# Designing a minibinder against RlpA

The target is the probable endolytic peptidoglycan transglycosylase RlpA from Candidatus Cloacimonadota.

Target sequence: MDSQHNSEPPERMVASYYGGRFHGRKTASGERFDKNALTCAHRSLPFDTILIVTNPKNGKSVTVRVNDRGPFTRGRDVDLSYAAAKEIDMLRAGVIPVDVVVVEPLTEMPSEITLEDTASDSSITIR

Starting binder, 78 residues: QNLFDEYKSRFFMATVFAAKNGMKEEFERNKKTVLEMAEEDPKIKELLKKVLEAIEKGDYDLAYSLIEDEYEKELALQ

Backbone model:
């Protein structure tokens, strides 16, 4: 239900992925890097932005959340966690072009979705 | 002596990037982290002083170059 009204055309980016030496260390968001979580670094997208990253060679996709900054190496645009890179079979190649769709977060719940979840949970606010 | 490794270089770079782009909350958060690194090593403290001075002058290219040069020196020692 979430990706259609957030689908800009994919943007071609160059992806790499974190080495294992970063595991457990702070990211720029303040979270600790977990190589097994589906996360990424981007230079400027807000933290918690959701990306769908597709490897154009094999058509595999992974959904990641931005929780770090970088890469700052010229010619690279996104660093994936190890788990995310594994999901799209890019570990062997190391650095690949990818197609990226930014999924906009829902800042307000639509009424239709909210009626089932919010009516039961948020009725305390409207009483 | 603490190494100025890729991890520290990345945090310094993120701090400069946040300053350059007016990302005030993120800049202050990242600055706190790099200040903690600097407390542990006089060489890192001296680098941070120069980077922050460059940021204050708005010379972000200098700030990036200082970080890159320090990281390249560390790589050469390996």
């Amino acid at each position: 239900m979430d990706s259609q009204h957030n689908s800009e055309p994919p943007e071609r980016m160059v992806a790499s992925y974190y080495g294992g030496r970063f595991h457990g260390r702070k990211t720029a968001s303040g979270e600790r890097f977990d190589k097994n979580a589906l996360t990424c670094a981007h230079r400027s997208l807000p933290f918690d932005t959701i990306l769908i990253v597709t490897n154009p060679k094999n058509g595999k996709s992974v959904t990641v959340r931005v929780n770090d900054r970088g890469p700052f190496t010229r010619g690279r645009d996104v660093d994936l966690s190890y788990a995310a890179a594994k999901e799209i079979d890019m570990l062997r190649a190391g650095v690949i072009p990818v197609d990226v769709v930014v999924v906009e977060p829902l800042t307000e719940m639509p009424s239709e979705i909210t009626l089932e979840d919010t009516a039961s949970d948020s009725s305390i606010t409207i009483r | 002596q603490n190494l100025f490794d890729e991890y520290k270089s990345r945090f310094f770079m993120a701090t400069v990037f946040a300053a350059k782009n007016g990302m005030k909350e993120e800049f202050e958060r990242n600055k706190k982290t790099v200040l903690e690194m600097a407390e542990e090593d006089p060489k890192i403290k001296e680098l941070l002083k120069k980077v922050l001075e460059a940021i204050e002058k708005g010379d972000y290219d200098l700030a990036y170059s200082l970080i890159e040069d320090e990281y390249e020196k560390e790589l050469a020692l390996q």

All the structures and binding effects here come from computation, not measurement.

## Round 1: Glu6Trp

Would Glu6Trp, in the binder's first helix, disrupt binding to the target? Yes, predicted binding suffers. Neither version settles into a reliable position on the target, so no contact explains the difference. The starting design remains the parent sequence, the best so far and the basis for the next substitution.

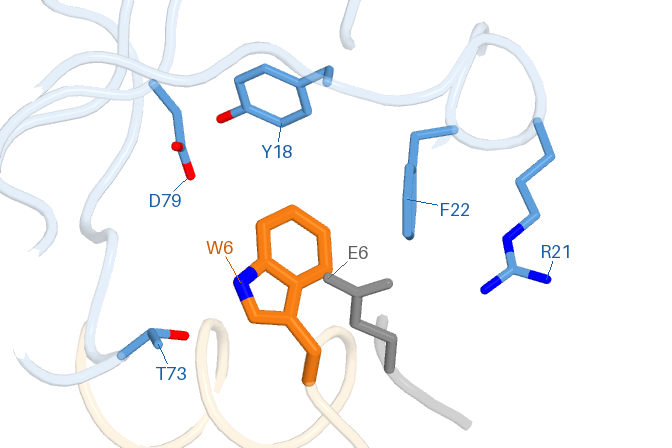
Glu6Trp near target Tyr18, Arg21 and Phe22, with the old side chain gray, the new one orange and target residues blue. In every panel, a dashed line is a polar contact in that particular model; only those that persist from model to model count as bonds in the text.

## Round 2: Arg10Asn and Phe11Arg

With Arg10Asn and Phe11Arg in helix 1, does the binder hold the target less or more avidly? Far more avidly, by prediction, and a defined complex emerges. Arg11 forms a salt bridge with target Asp68, hydrogen-bonds to the backbone of Lys26 and rests against Thr27. Asn10 grazes target Phe72.

Arginine offers charge and hydrogen-bond donors that phenylalanine lacks, which plausibly suits this polar patch, though the substitutions share the credit. Both are carried forward.

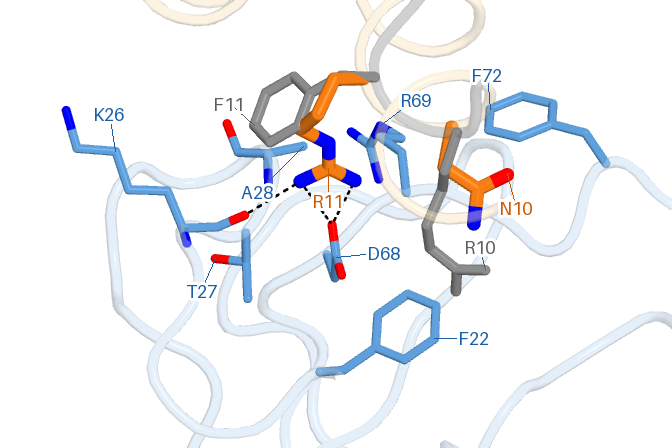
Arg10Asn and Phe11Arg with target Lys26, Thr27, Asp68 and Phe72.

## Round 3: Asn30Asp

Is Asn30Asp, in helix 2, likely to harm binding? Yes, it is predicted to be harmful. Asp30 still lies against target Ala28 but loses asparagine's hydrogen bond to that backbone, perhaps because a carboxylate has no hydrogen to donate. Binder Ala14 and Phe17 also shift from target Arg69 to Phe72, and binder Arg29 loses its bond to the backbone of target Ser29.

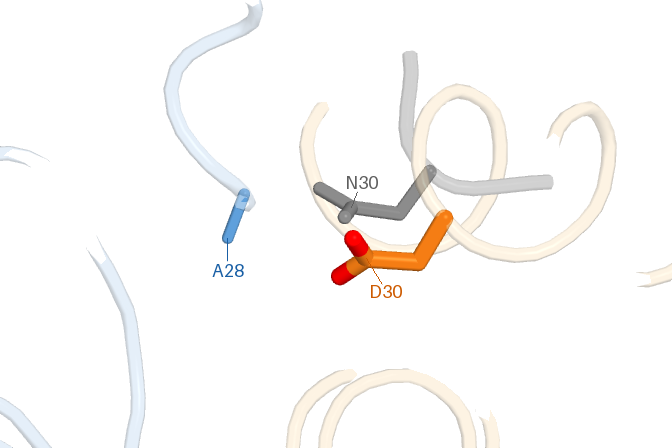
Asn30Asp beside target Ala28.

## Round 4: Tyr7Phe and Arg11Phe

Do Tyr7Phe and Arg11Phe disrupt association with the target? Yes, severely in the model, which can no longer place the binder reliably. In the parent sequence, Tyr7 sits against target Phe22 and Arg25, and both Tyr7 and Arg11 hydrogen-bond to the backbone of target Lys26. Phenylalanine side chains can supply neither those bonds nor the salt bridge to target Asp68. Either substitution could be responsible.

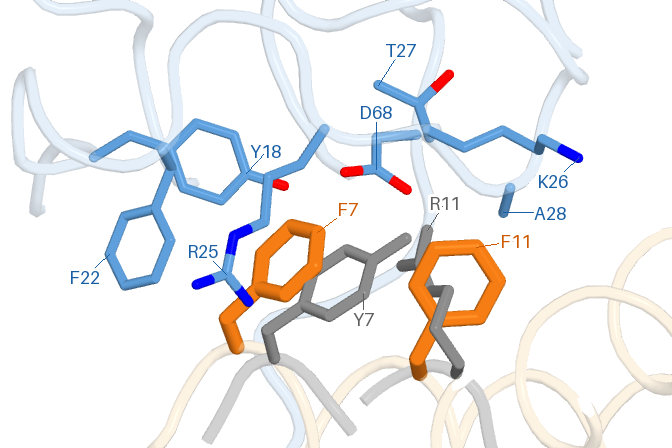
Tyr7Phe and Arg11Phe with target Phe22, Arg25, Lys26 and Asp68.

## Round 5: Tyr7Gln and Glu26Tyr

Suppose someone swaps in Tyr7Gln and Glu26Tyr. Is that an upgrade? No, it is a steep predicted downgrade, with no dependable binding position. Gln7 gives up the ring that meets target Phe22. In helix 2, Tyr26 removes a glutamate that touches target Phe47 and pairs with Arg69. The two effects cannot be separated here.

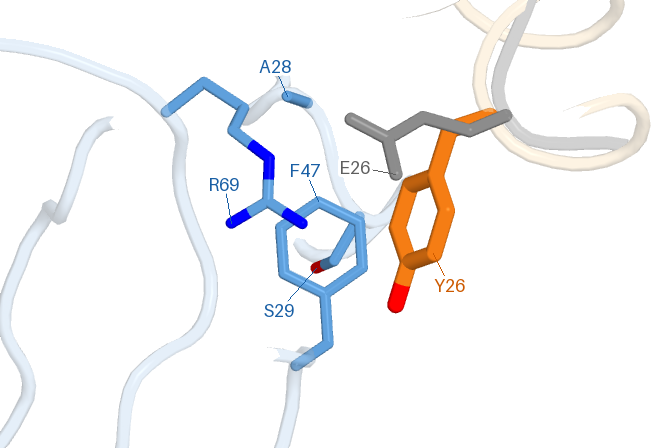
Glu26Tyr, laid onto the earlier design's pose, near target Phe47 and Arg69.

## Round 6: Lys8Phe

Does Lys8Phe give the target a stronger partner than the parent sequence? No, a weaker one is expected. Lys8, in helix 1, has no consistent contact with the target, whereas Phe8 leans on target Arg25. That added contact does not explain the decline.

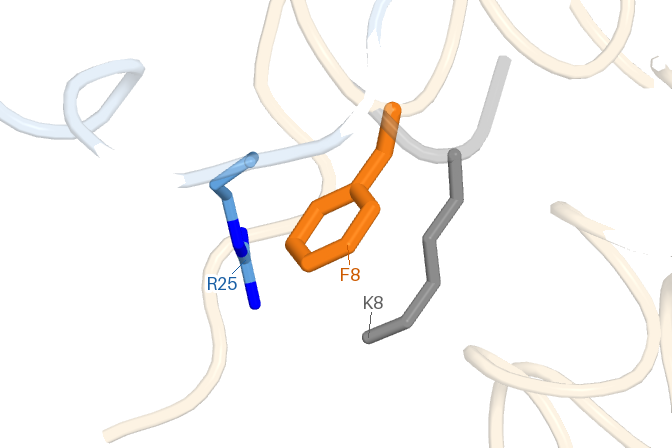
Lys8Phe beside target Arg25.

## Round 7: Glu6Gln

Would Glu6Gln disrupt binding? No, predicted binding looks essentially undisturbed. Glu6 forms salt bridges with target Arg21 and Arg76 and touches Phe22. Glutamine, similar in shape but neutral, keeps only the Phe22 contact, suggesting that these salt bridges add little overall. The parent sequence keeps Glu6.

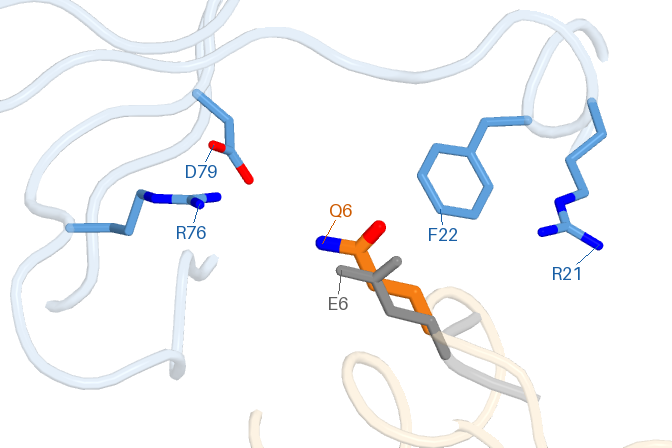
Glu6Gln with target Arg21, Phe22 and Arg76.

## Round 8: Glu6Asp and Arg11Tyr

Does the variant with Glu6Asp and Arg11Tyr bind less or more avidly? Far less avidly, according to the model, and its placement becomes uncertain. Asp6 shortens the side chain that reaches target Arg21, Phe22 and Arg76, while Tyr11 cannot form a salt bridge with target Asp68. Losing Arg11 is a recurring suspect, but neither substitution is tested alone.

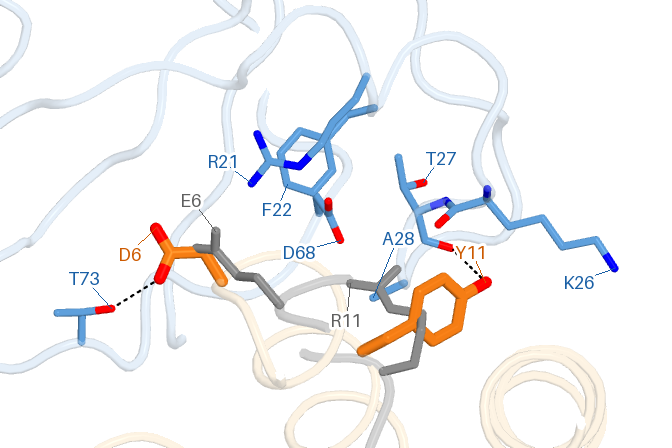
Glu6Asp and Arg11Tyr with target Arg21, Phe22, Lys26 and Asp68.

## Round 9: Tyr7Glu

Is Tyr7Glu likely to be harmful? Yes, predicted binding weakens. Glu7 stays against target Phe22 and Arg25 and gains a salt bridge with Arg25, but the hydrogen bond to the Lys26 backbone disappears. A charge pair seems a poor exchange for a broad ring bearing a hydrogen-bond donor.

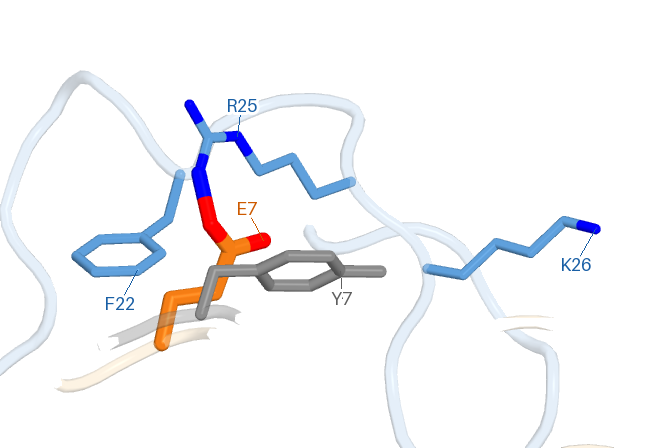
Tyr7Glu with target Phe22, Arg25 and Lys26.

## Round 10: Tyr7Trp

Does Tyr7Trp disrupt association? No, it is predicted to promote it. Trp7 retains tyrosine's contact with target Phe22 and Arg25 and also fits against Tyr18, Lys26, Thr27 and Phe33. The larger ring probably fills this partly aromatic site better, outweighing the loss of tyrosine's backbone hydrogen bond and of binder Arg11's contact with target Thr27. Trp7 joins the parent sequence.

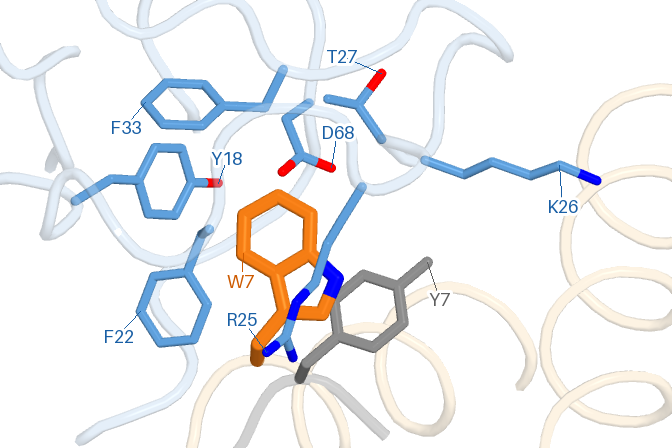
Tyr7Trp among target Tyr18, Phe22, Arg25, Lys26, Thr27 and Phe33.

## Round 11: Asn30Asp

Suppose Asn30Asp is swapped in again, now alongside Trp7. Is it an upgrade? No, the computed downgrade is large this time. Asp30 loses the backbone hydrogen bond to target Ala28 and only brushes that residue. Binder Ala14 gains contact with target Phe72, but binder Phe17, Arg29 and Glu36 let go of target Arg69, Ser29 and Lys26, respectively. Asparagine's amide may help seat the surrounding interface.

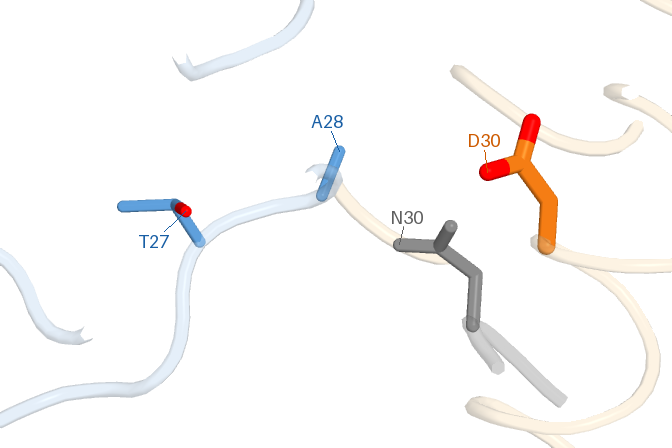
Asn30Asp near target Thr27 and Ala28.

## Round 12: Glu26Val

Does Glu26Val give the target a stronger partner? No, the model indicates a much weaker one that it cannot dock with confidence. Glu26 touches target Phe47 and forms a salt bridge with Arg69. Valine is uncharged, as tyrosine is in round 5, so the acid probably matters. Valine's branched side chain may also sit poorly in the helix.

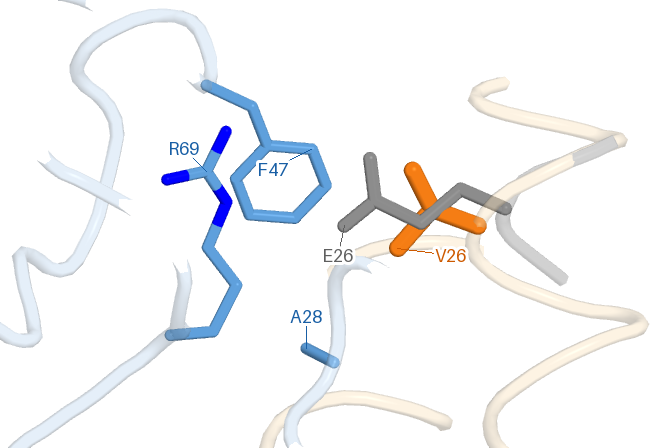
Glu26Val near target Phe47 and Arg69.

## Round 13: Thr33Ile

Would Thr33Ile, in helix 2, disrupt binding? Yes, binding is predicted to decline. Thr33 only skims target Lys26, and the larger, nonpolar isoleucine presses against it more fully. The contacts give no clear reason for the loss.

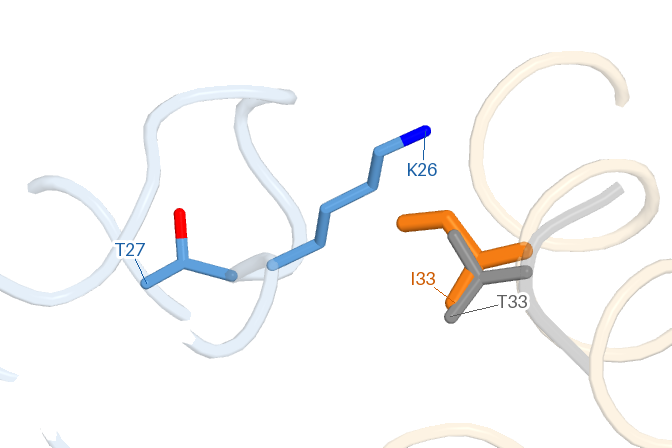
Thr33Ile near target Lys26 and Thr27.

## Round 14: Asn10Gly

Does the Asn10Gly variant bind less or more avidly? Less avidly, the model suggests. Asn10 now rests against target Phe72, which glycine scarcely reaches. Removing the side chain likely costs surface contact, and glycine's flexibility may loosen helix 1.

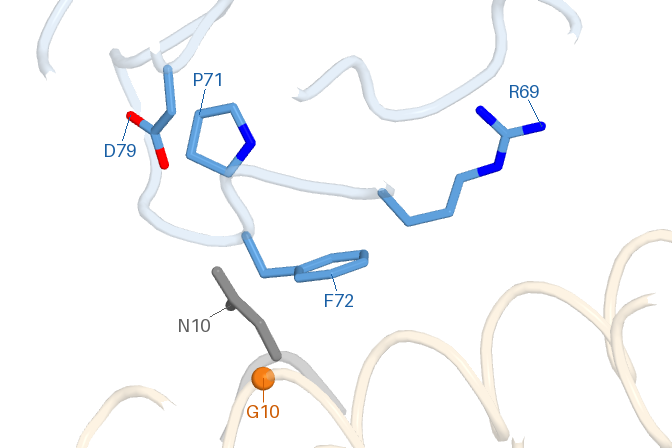
Asn10Gly near target Arg69, Pro71 and Phe72.

## Round 15: Arg29Asn and Asn30Trp

Are Arg29Asn and Asn30Trp likely to be harmful? Yes, the predicted harm is severe, and no reliable complex remains. In helix 2 of the parent sequence, Arg29 lies against target Ser29 and Asn30 hydrogen-bonds to the backbone of target Ala28. A shorter Asn29 may fall short of this target loop and a bulky Trp30 may crowd it, but their shares of the loss are unknown.

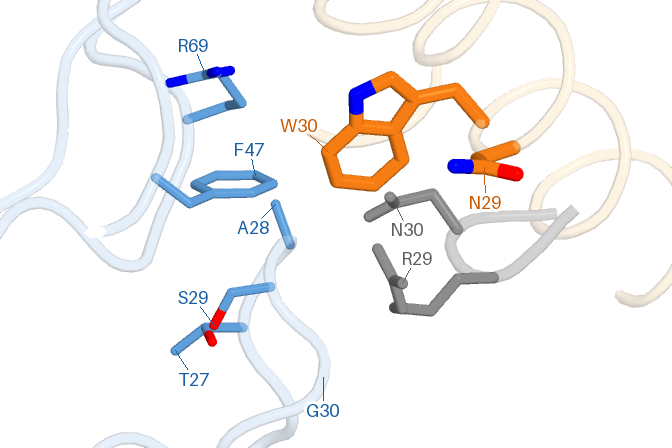
Arg29Asn and Asn30Trp near target Ala28, Ser29 and Phe47.

## Round 16: Ala14Gly

Does Ala14Gly, in helix 1, disrupt association? Yes, modelled association weakens. Ala14 nestles against target Arg69, while Gly14 makes only glancing contact with Phe72. Binder Arg11 regains target Thr27 and binder Arg29 bonds to the backbone of target Ala28, but these gains apparently cannot replace a methyl group that provides contact and favors a helix.

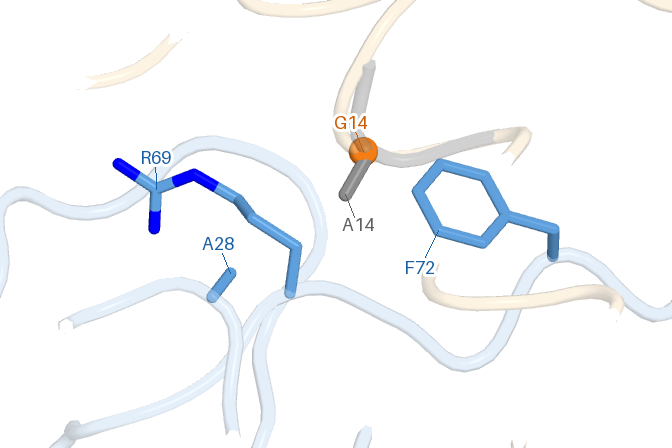
Ala14Gly near target Ala28, Arg69 and Phe72.

## Round 17: Thr33Glu

Suppose someone swaps in Thr33Glu. Is that an upgrade? No, it is a predicted downgrade. Glu33 moves against target Lys26 and forms a salt bridge, but binder Glu36 loses its own bridge to that lysine, so the charge pair merely changes hands. With isoleucine also faring worse, this position may prefer a small side chain.

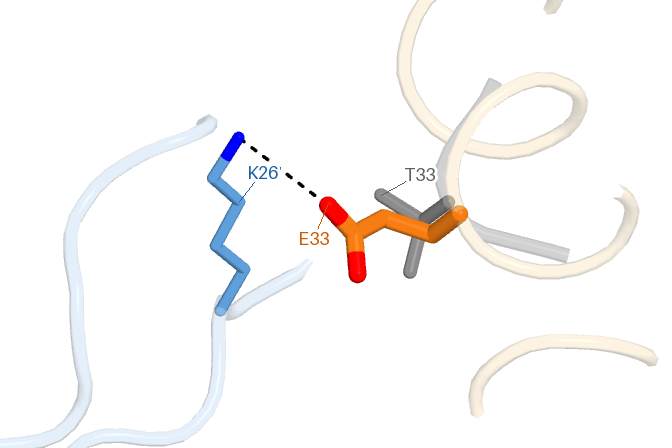
Thr33Glu beside target Lys26.

## Round 18: Glu26Asp

Does Glu26Asp give the target a stronger partner? Yes, a stronger one is predicted. Asp26 keeps the salt bridge with target Arg69 while giving up contact with Phe47. Binder Asn10 gains a hydrogen bond to the Arg69 backbone, and binder Ala14 and Met23 meet target Phe72 and Ser44, respectively. An unfavorable approach between binder Glu6 and target Asp79 also disappears.

In exchange, binder Arg11 loses its bond to the target Lys26 backbone, and binder Phe17 leaves target Arg69. The shorter acid seems to let the binder settle into a better overall fit. Asp26 is carried forward.

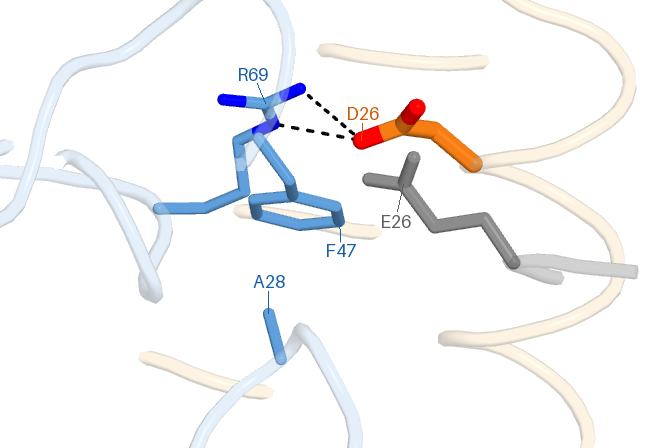
Glu26Asp with target Ala28, Phe47 and Arg69.

## Round 19: Asp5Phe and Asn10Leu

Would Asp5Phe and Asn10Leu disrupt binding? Yes, predicted binding falls sharply. Asp5, in a loop before helix 1, forms a salt bridge with target Arg25, whereas Phe5 finds no lasting contact. Leu10 still meets target Phe72, but its side chain cannot hydrogen-bond to the Arg69 backbone. Either lost polar interaction, or both, could account for the drop.

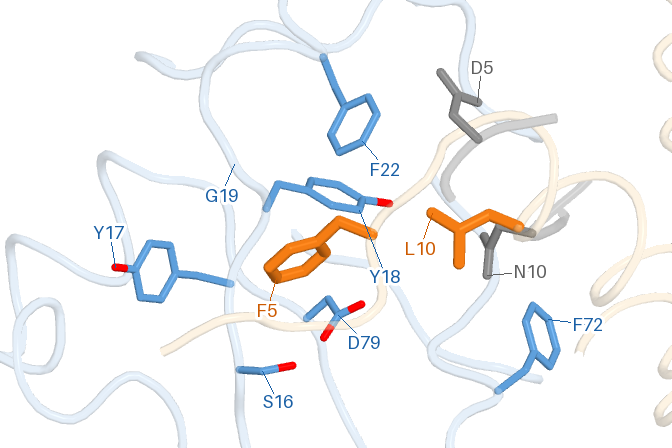
Asp5Phe and Asn10Leu near target Tyr18, Phe22 and Phe72.

## What this target wants from a binder

The best design comes from round 18 and carries Tyr7Trp, Arg10Asn, Phe11Arg and Glu26Asp. It is predicted to bind far better than the starting design, with a confidently modelled interface.

Final binder: QNLFDEWKSNRFMATVFAAKNGMKEDFERNKKTVLEMAEEDPKIKELLKKVLEAIEKGDYDLAYSLIEDEYEKELALQ

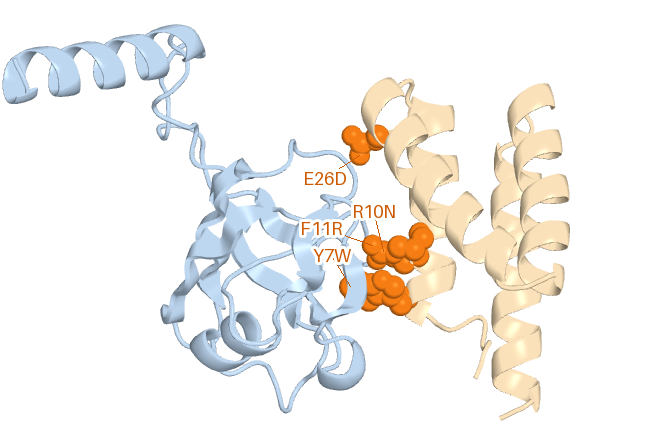
The whole final complex, with the target pale blue, the binder pale orange and side chains that differ from the start as orange spheres.

In helix 1, the predictions favor a large aromatic residue at position 7. Trp7 fits among target Tyr18, Phe22, Phe33 and Arg25 through Thr27, and in the final model also hydrogen-bonds to the Lys26 backbone. They favor a small amide at position 10 for the target's Arg69 backbone and Phe72, arginine at 11 for target Asp68, and alanine over glycine at 14.

In helix 2, they favor an acid at position 26 to pair with target Arg69, preferably aspartate. Asparagine is preferred at 30, although its bond to target Ala28 is seen only in earlier models, and threonine at 33.

Other final contacts are not tested individually. Binder Asp5 pairs with target Arg25, binder Met13 and Phe17 join Ala14 around target Phe72, and Phe17 also reaches Arg43. Binder Met23 touches target Ser44, and binder Arg29 meets target Phe47.

The predictions argue against glycine at binder positions 10 and 14, acids at 7 and 30, valine at 26, phenylalanine at 8, and isoleucine or glutamate at 33. Aromatic replacements for Arg11 also fare badly, though only in paired substitutions. An extra contact or salt bridge does not by itself improve predicted binding here, so weigh each one against what it displaces.